A binder for this site had to reconcile two kinds of chemistry. The target, a STAS domain-containing protein from Anaeromyxobacter, presented tryptophan and phenylalanine rings close to acidic side chains. Covering a ring is usually favorable, whereas taking water away from a carboxylate is costly unless a polar partner replaces it. Every structure here, like every gain, loss or tie in binding, was estimated by computer rather than measured.

Target sequence: MTGASIVRWQAGDAVVLAVHGAFDGASAWALRLAMEESDAARFVVDLTHAVEAFEFAASILANFAREARRTKRVSFLPGTPDHARLLAGFGLEMIEDEVEIPIAGPRWSAETDLESGATA

Starting minibinder, 70 residues: SRARRAFRRLLRIIRRIGRRFGISDRAVAEVIKFLEAVFAENDDDDDEDELDRAMDDFLSFVRFRRERRR

This is the structural model for those sequences.
């Protein structure tokens, strides 16, 4: 039950989806559903807190990003060089540094990981 | 039930495709665990679209793995 978790918040015009735990098929599926439910046009999948990254997860999101490219732009913030190689192998767009995400959030706080809904 | 039998048949097909296309046993096991979770969350046959989508994701994964093997 307590597998990977996804922390969601708004950073400017982008919805940021941060993965904590494994970036695997289950978390990629959850990321896809979260992006499909949102009307936002821009998403950042933040892997800087991910423990592992699996090829199948990247494949799921590559398929989604291609299918949704007319309405959604999905980019990734890799946490390690291995993440970047994996994402590049699937042709996924990466943010090369954090300058594109105006992240104002603090470091982890135990009370913010699941409470906030992104509201304007 | 019929849905469960159909799902087990799908899993056999996934294993066969994995072997034919050189996907490691570990990677296939992850896909199967994921599909089992999707199937378990949709207790009824009403969510066939979710399983179809998951199958498409697996086939896309197989395609990407083949392109990397060259």
């Amino acid at each position: 039950m307590t597998g990977a978790s996804i922390v969601r918040w708004q950073a400017g015009d982008a919805v940021v989806l941060a993965v904590h735990g494994a970036f695997d098929g289950a978390s990629a599926w959850a990321l896809r559903l979260a992006m499909e439910e949102s009307d936002a046009a821009r998403f950042v999948v933040d892997l800087t807190h991910a423990v592992e990254a699996f090829e199948f997860a990247a494949s799921i999101l590559a398929n989604f990003a291609r299918e949704a490219r007319r309405t959604k732009r999905v980019s990734f913030l890799p946490g390690t060089p291995d993440h970047a190689r994996l994402l590049a192998g699937f042709g996924l767009e990466m943010i090369e540094d954090e300058v594109e995400i105006p992240i104002a959030g603090p470091r982890w706080s135990a009370e913010t990981d699941l409470e906030s809904g992104a509201t304007a | 039930s019929r849905a469960r039998r159909a799902f087990r048949r799908l899993l056999r097909i996934i294993r066969r495709i994995g072997r034919r296309f050189g996907i490691s046993d570990r990677a296939v096991a992850e896909v199967i665990k994921f599909l089992e979770a999707v199937f378990a969350e949709n207790d009824d046959d009403d969510d066939e679209d979710e399983l179809d989508r998951a199958m498409d994701d697996f086939l896309s994964f197989v395609r990407f793995r083949r392109e990397r093997r060259r």

The binder met the target mainly through its second and third helices. Each step made one or more swaps in the incumbent, the best design up to that point.

Step 1 made the mutant R53→Q; predicted target binding diminished. In helix 3, the arginine had rested against target W29 and R32, despite sharing the latter's charge. The glutamine variant could not be placed reliably on the target, so the cause stayed uncertain, but removing an apparent repulsion had not helped.

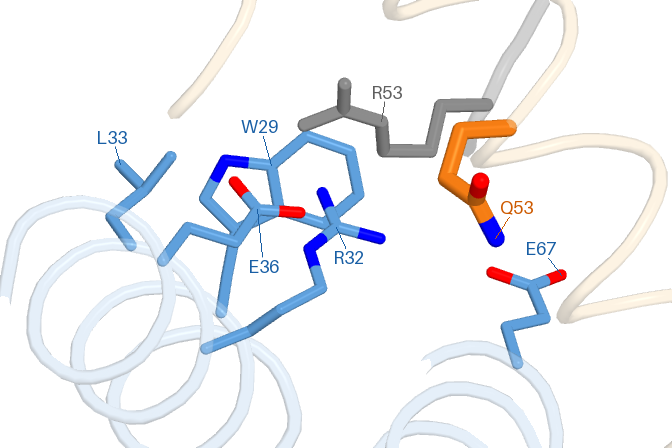
R53→Q near target W29 and R32, with the old side chain gray, the new one orange and target residues blue. In every panel, a dashed line is a polar contact in that particular model; only those that persist from model to model count as bonds in the text.

With R68→A, in step 2, the binder was predicted to hold the target just as tightly. This loop position lost its salt bridge to target E55, and binder E30 and F34 lost some contacts too. The bridge seemed dispensable, perhaps because binder R65 also paired with that glutamate. As with any tie, the incumbent stayed.

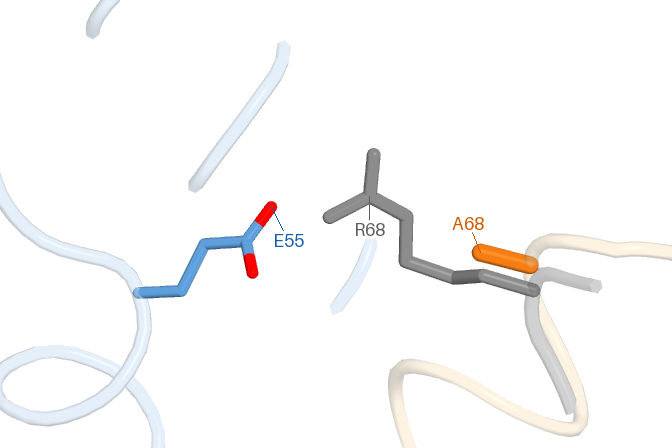
R68→A beside target E55.

For the R53→H + A54→I + S60→G variant of step 3, the computed strength of binding shrank. Binder R53 and A54 had both leaned on target W29, while binder S60 grazed target S59 and N63. No dependable complex emerged. Isoleucine may have crowded the tryptophan, or glycine may have weakened helix 3, but the effects could not be separated.

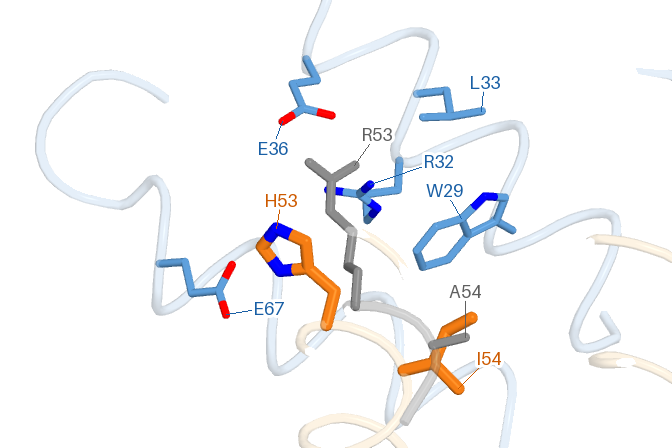
R53→H + A54→I near target W29, R32 and L33.

Engineered into the incumbent at step 4, V31→W + F61→T loosened modelled binding. Binder V31 and F61 had approached target F56 from helices 2 and 3, with F61 also covering target E55 and S59. The new arrangement was unresolved, though enlarging one side chain and shrinking the other plausibly spoiled the fit around the target ring.

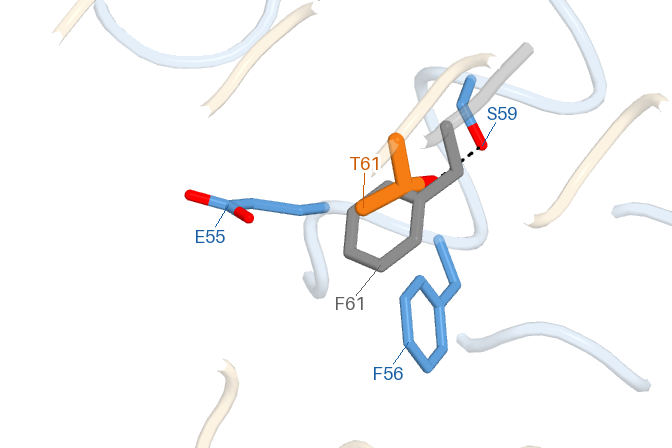
F61→T beside target E55, F56 and S59.

Step 5 made the mutant F34→V + E50→F; predicted binding was preserved. In helix 2, valine kept target G25 and F56 but no longer reached target W29 or I60. The new phenylalanine in helix 3 lay against W29, as the glutamate had, and may have offset the loss. Neither swap was kept.

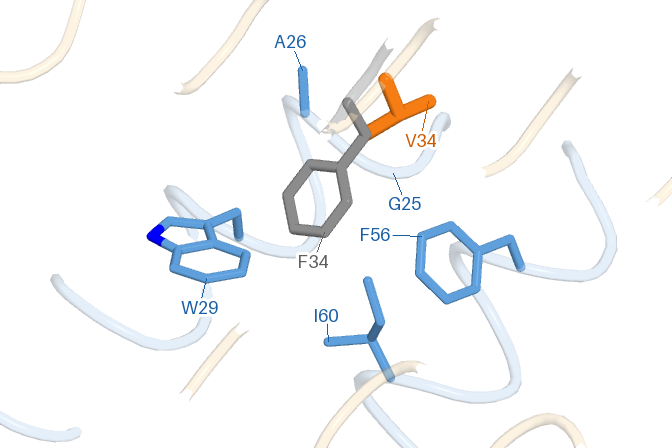
F34→V among target G25, W29, F56 and I60.

With E30→S + F61→L + R68→P, step 6 gave a binder expected to hold far less tightly. Binder E30 had hydrogen-bonded to the backbone of target G25 and touched target F54 and F56, while binder F61 and R68 had both engaged target E55. Disturbing all of these together was probably too much, though there was no trustworthy placement to inspect.

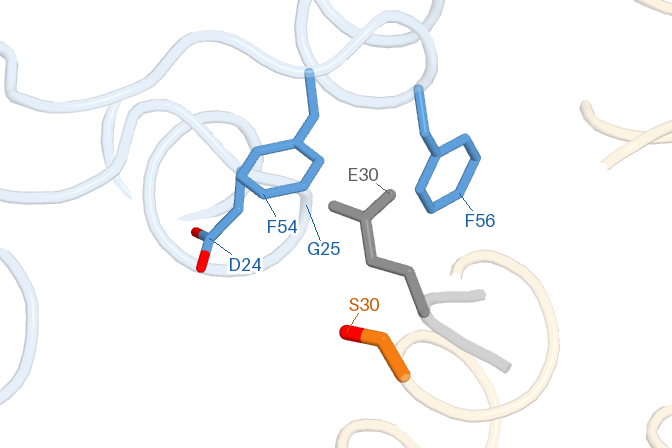
E30→S, laid onto the earlier design's pose, near target D24, G25, F54 and F56.

For the E30→D variant of step 7, the predicted strength of binding grew. The shorter acid in helix 2 retained the hydrogen bond to target G25 and the packing against target F54 and F56. It also met target D24, a like charge, while binder R68 lost its salt bridge. A snugger, less flexible side chain may have outweighed those costs. This variant became the incumbent.

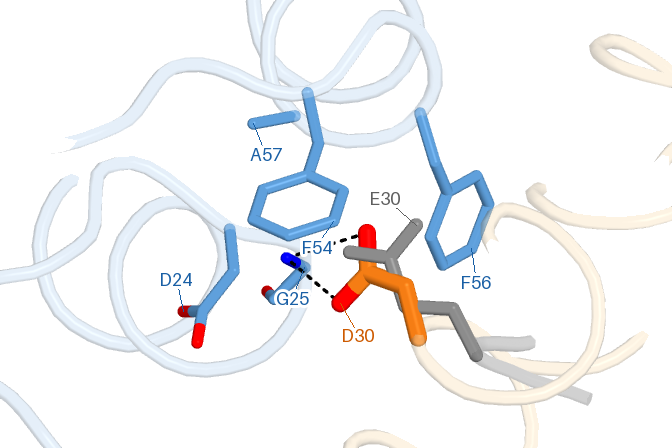
E30→D beside target D24, G25, F54 and F56.

Introduced at step 8, E50→V preserved computed binding. Glutamate had only brushed target W29, whereas valine settled against it, and binder F64 gained contact with target G89. Extra nonpolar contact here evidently bought little, and the swap was dropped.

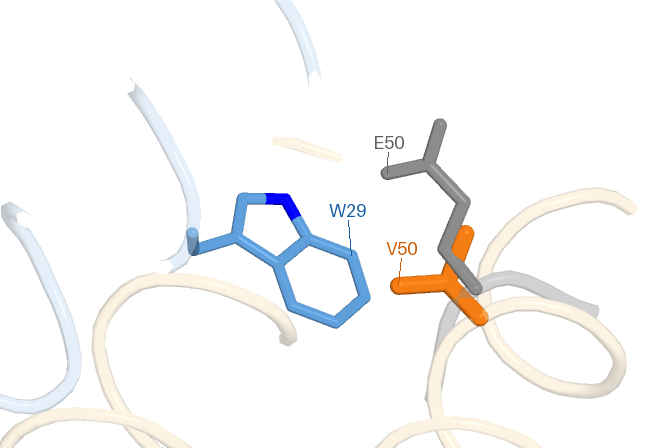
E50→V beside target W29.

Step 9 made the mutant R26→Y + E50→D + R65→E; modelled binding held level. In helix 2, tyrosine replaced a salt bridge to target E52 with a hydrogen bond and stayed against target F54. Binder D50 touched target W29, and binder E65 turned an attraction to target E55 into a like-charge encounter. Either these charge pairs mattered little or the changes cancelled. The incumbent remained.

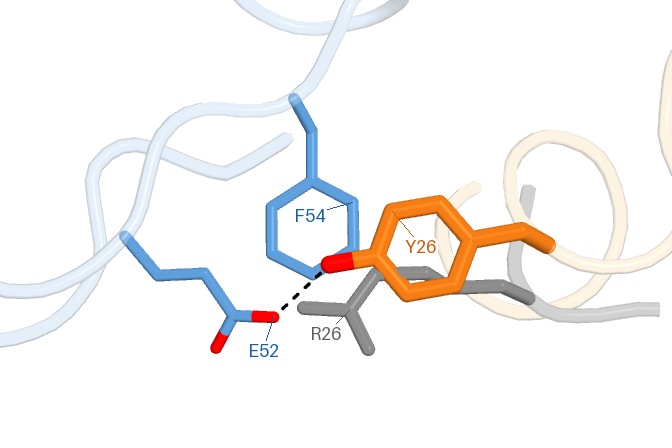
R26→Y beside target E52 and F54.

With A37→H + R65→F, in step 10, the binder was predicted to grip more tightly. Histidine in helix 2 reached target M1, which alanine had scarcely met. Phenylalanine in helix 3 gave up the salt bridge to target E55 but still lay against that residue, and binder R26 gained a hydrogen bond to the backbone of target A53. A glutamate's methylene groups can support a ring, which may explain part of the gain, although neither swap was tested alone. Both joined D30 in the incumbent.

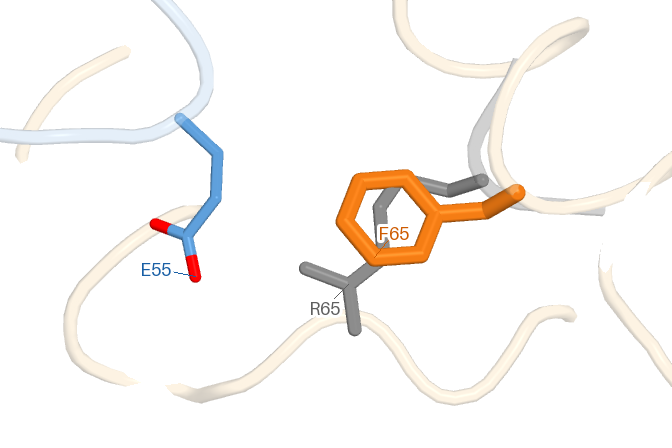
R65→F beside target E55.

For the R53→W + D57→N + F64→Y variant of step 11, computed binding strength shrank sharply. Tryptophan added contact with target I60 but forfeited the salt bridge that binder R53 now made with target E67. Asparagine kept the aspartate's contacts, including a hydrogen bond to target N63, and tyrosine held target F90 while losing target G89. These modest changes along helix 3 did not clearly explain so large a drop.

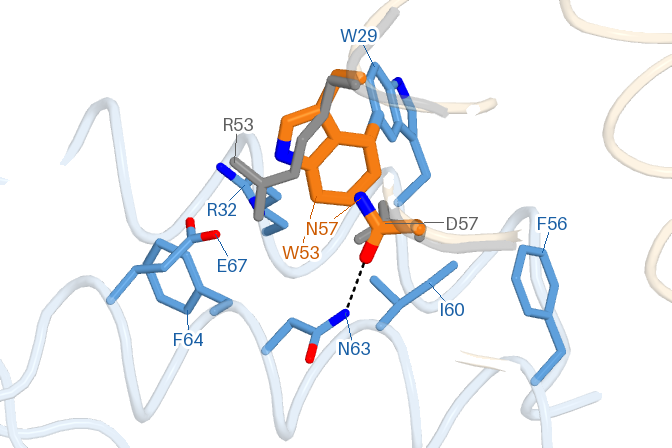
R53→W + D57→N among target W29, R32, I60, N63 and E67.

Built into the incumbent at step 12, F61→Y greatly loosened predicted binding. The ring still touched target E55, F56, S59 and F90, and it gained a hydrogen bond to E55, while binder R26 lost its bond to target A53. The only chemical difference was a hydroxyl. Burying it probably cost more, in lost hydration or strained packing, than the new bond repaid.

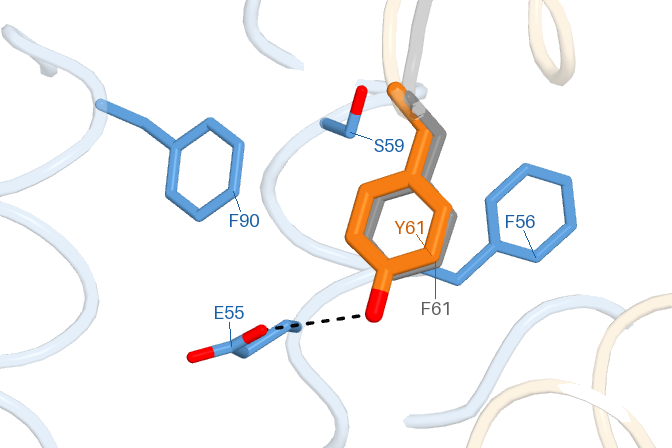
F61→Y among target E55, F56, S59 and F90.

Step 13 made the mutant R53→D; expected binding diminished. Aspartate might seem a natural partner for target R32, but it lost the arginine's contacts with target R32 and E67 and hardly reached target W29. As glutamine had also fared poorly, arginine's combination of length and positive charge seemed to suit this spot.

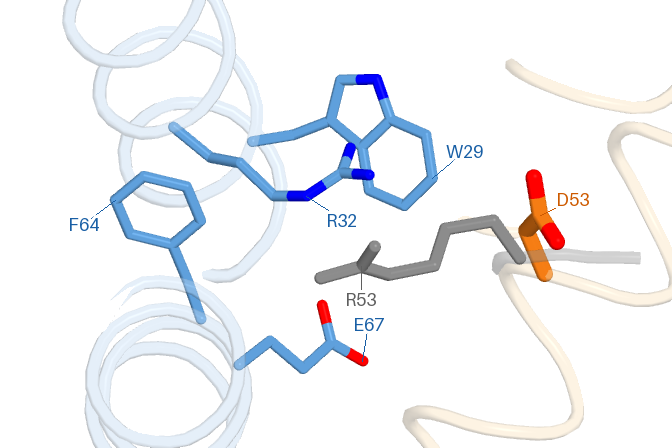
R53→D near target W29, R32 and E67.

With R26→I + H37→Y + F65→L, step 14 gave a binder modelled to hold less tightly. Isoleucine stayed on target F54, but its side chain could not hydrogen-bond to target A53. Tyrosine met target A26 and W29 instead of M1, and leucine made no lasting contact where phenylalanine had covered target E55. The losses at binder positions 26 and 65 were both plausible causes.

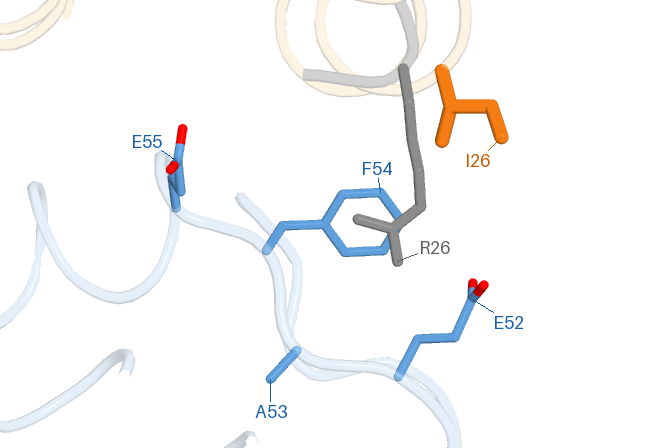
R26→I near target E52, A53 and F54.

For the V38→Y + E50→M variant of step 15, predicted binding strength fell steeply. Both new side chains pressed on target W29, which binder E50 had touched but V38, in helix 2, no longer did. Helix 3 gained hydrogen bonds to target S59 and N63, yet binder F61 slipped off S59. Added bulk around the tryptophan may have shifted the binder, though the contacts left this unclear.

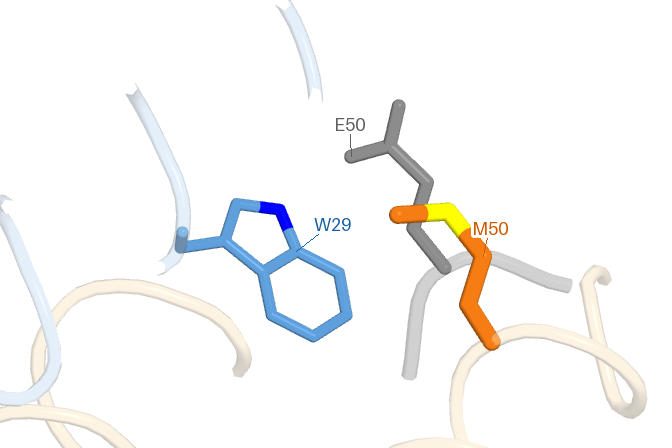
E50→M beside target W29.

Engineered into the incumbent at step 16, D57→L + F61→Y greatly weakened computed binding. Leucine lay against target W29 and F56, giving up target I60 and the hydrogen bond to target N63, which binder S60 took over. Tyrosine again bonded to target E55. Since F61→Y alone had caused a large loss, this result said little about the leucine.

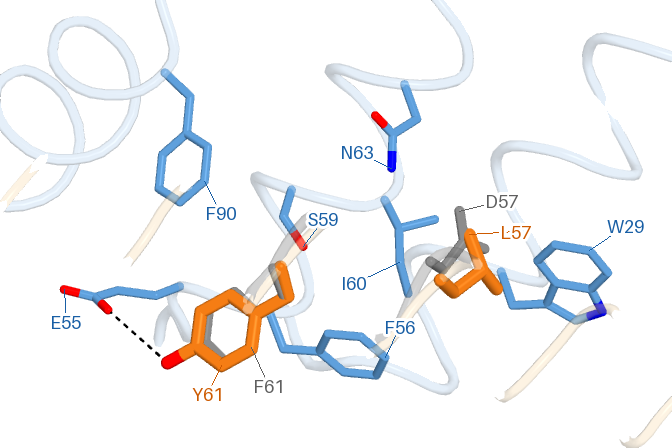
D57→L + F61→Y among target W29, E55, F56 and N63.

Step 17 made the mutant K33→R + D57→L + F64→M; predicted binding was enhanced. Binder R33, in helix 2, only skimmed target F54, and binder L57 lightly touched target W29 and F56, with binder S60 again bonding to target N63. Where phenylalanine had met target G89 and F90, the flexible methionine lay across target S59, N63 and F90. In the binder's loop, R68 reached target F90, and R69 formed a hydrogen bond with target G89, backbone to backbone. Better seating of the end of helix 3 was a reasonable explanation, but no single swap could claim the gain. All three were carried forward.

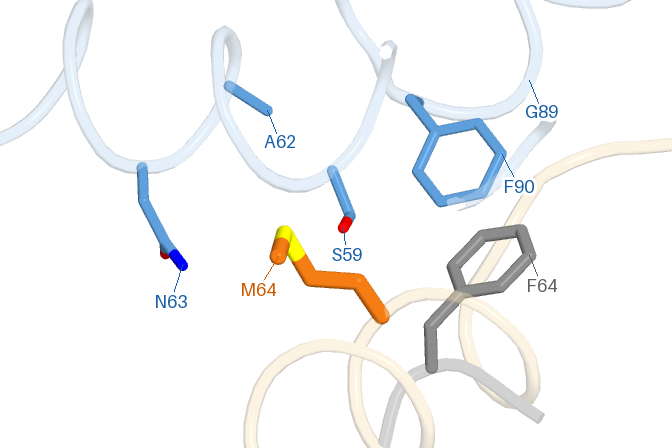
F64→M among target S59, N63, G89 and F90.

With E41→K + F61→Y, in step 18, the binder was expected to hold far less tightly. Position 41, in helix 2, made no consistent target contact with either charge. Tyrosine bonded to target E55 and added contact with target F90, while the backbone bond between binder R69 and target G89 disappeared. Its earlier behavior made the tyrosine the likelier cause.

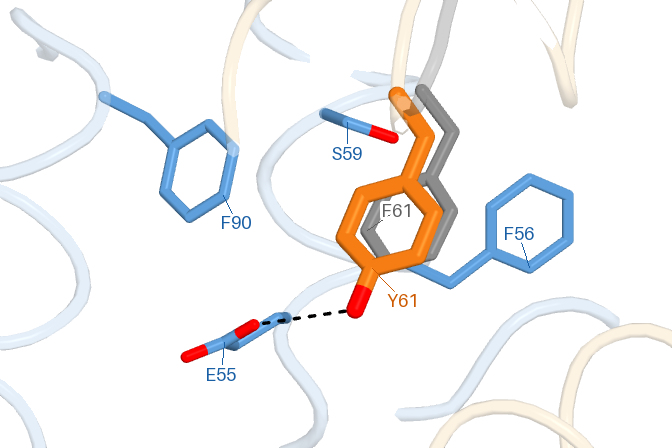
F61→Y beside target E55, F56, S59 and F90.

For F61→Y alone, in step 19, the modelled strength of binding shrank. The hydrogen bond to target E55 again appeared as the loop's bond to target G89 vanished. The hydroxyl was thus unfavorable in this incumbent too, and the milder loss suggested that E41→K had added to the previous one.

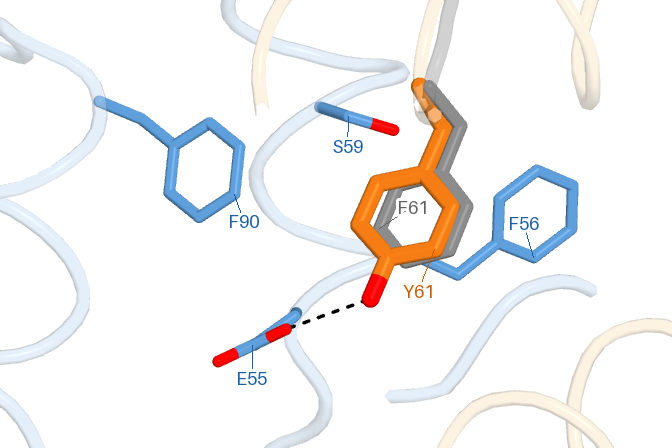
F61→Y with target E55, F56, S59 and F90 around it.

The best design was the incumbent from step 17, carrying E30→D + K33→R + A37→H + D57→L + F64→M + R65→F. It was predicted to bind far better than the starting design, with a confidently modelled interface.

Final sequence: SRARRAFRRLLRIIRRIGRRFGISDRAVADVIRFLEHVFAENDDDDDEDELDRAMDLFLSFVRMFRERRR

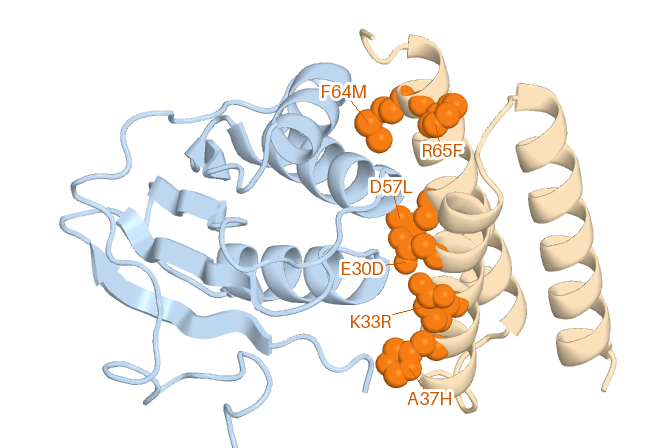
The final complex, with the target pale blue, the binder pale orange and side chains that differ from the start as orange spheres.

Taken together, the predictions favored a binder that surrounded target F56 with nonpolar side chains, supplied here by V31, F34 and F61. In helix 2, they preferred a short acid at position 30, bonded to the backbone of target G25. Arginine at binder position 26 served target E52, A53 and F54, although tyrosine was tolerated there in one combination. Along helix 3, the favored set comprised serine at 60 for target N63, methionine at 64 reaching target F90, and phenylalanine at 65 over target E55, with the following loop lying against target G89 and F90.

The predictions argued most clearly against tyrosine at binder position 61. They also disfavored every variant that replaced binder R53, as well as the bulky pair at binder positions 38 and 50 beside target W29. Close fit appeared to matter more to this surface than simple charge matching, and an added hydrogen bond was no guarantee of stronger predicted binding.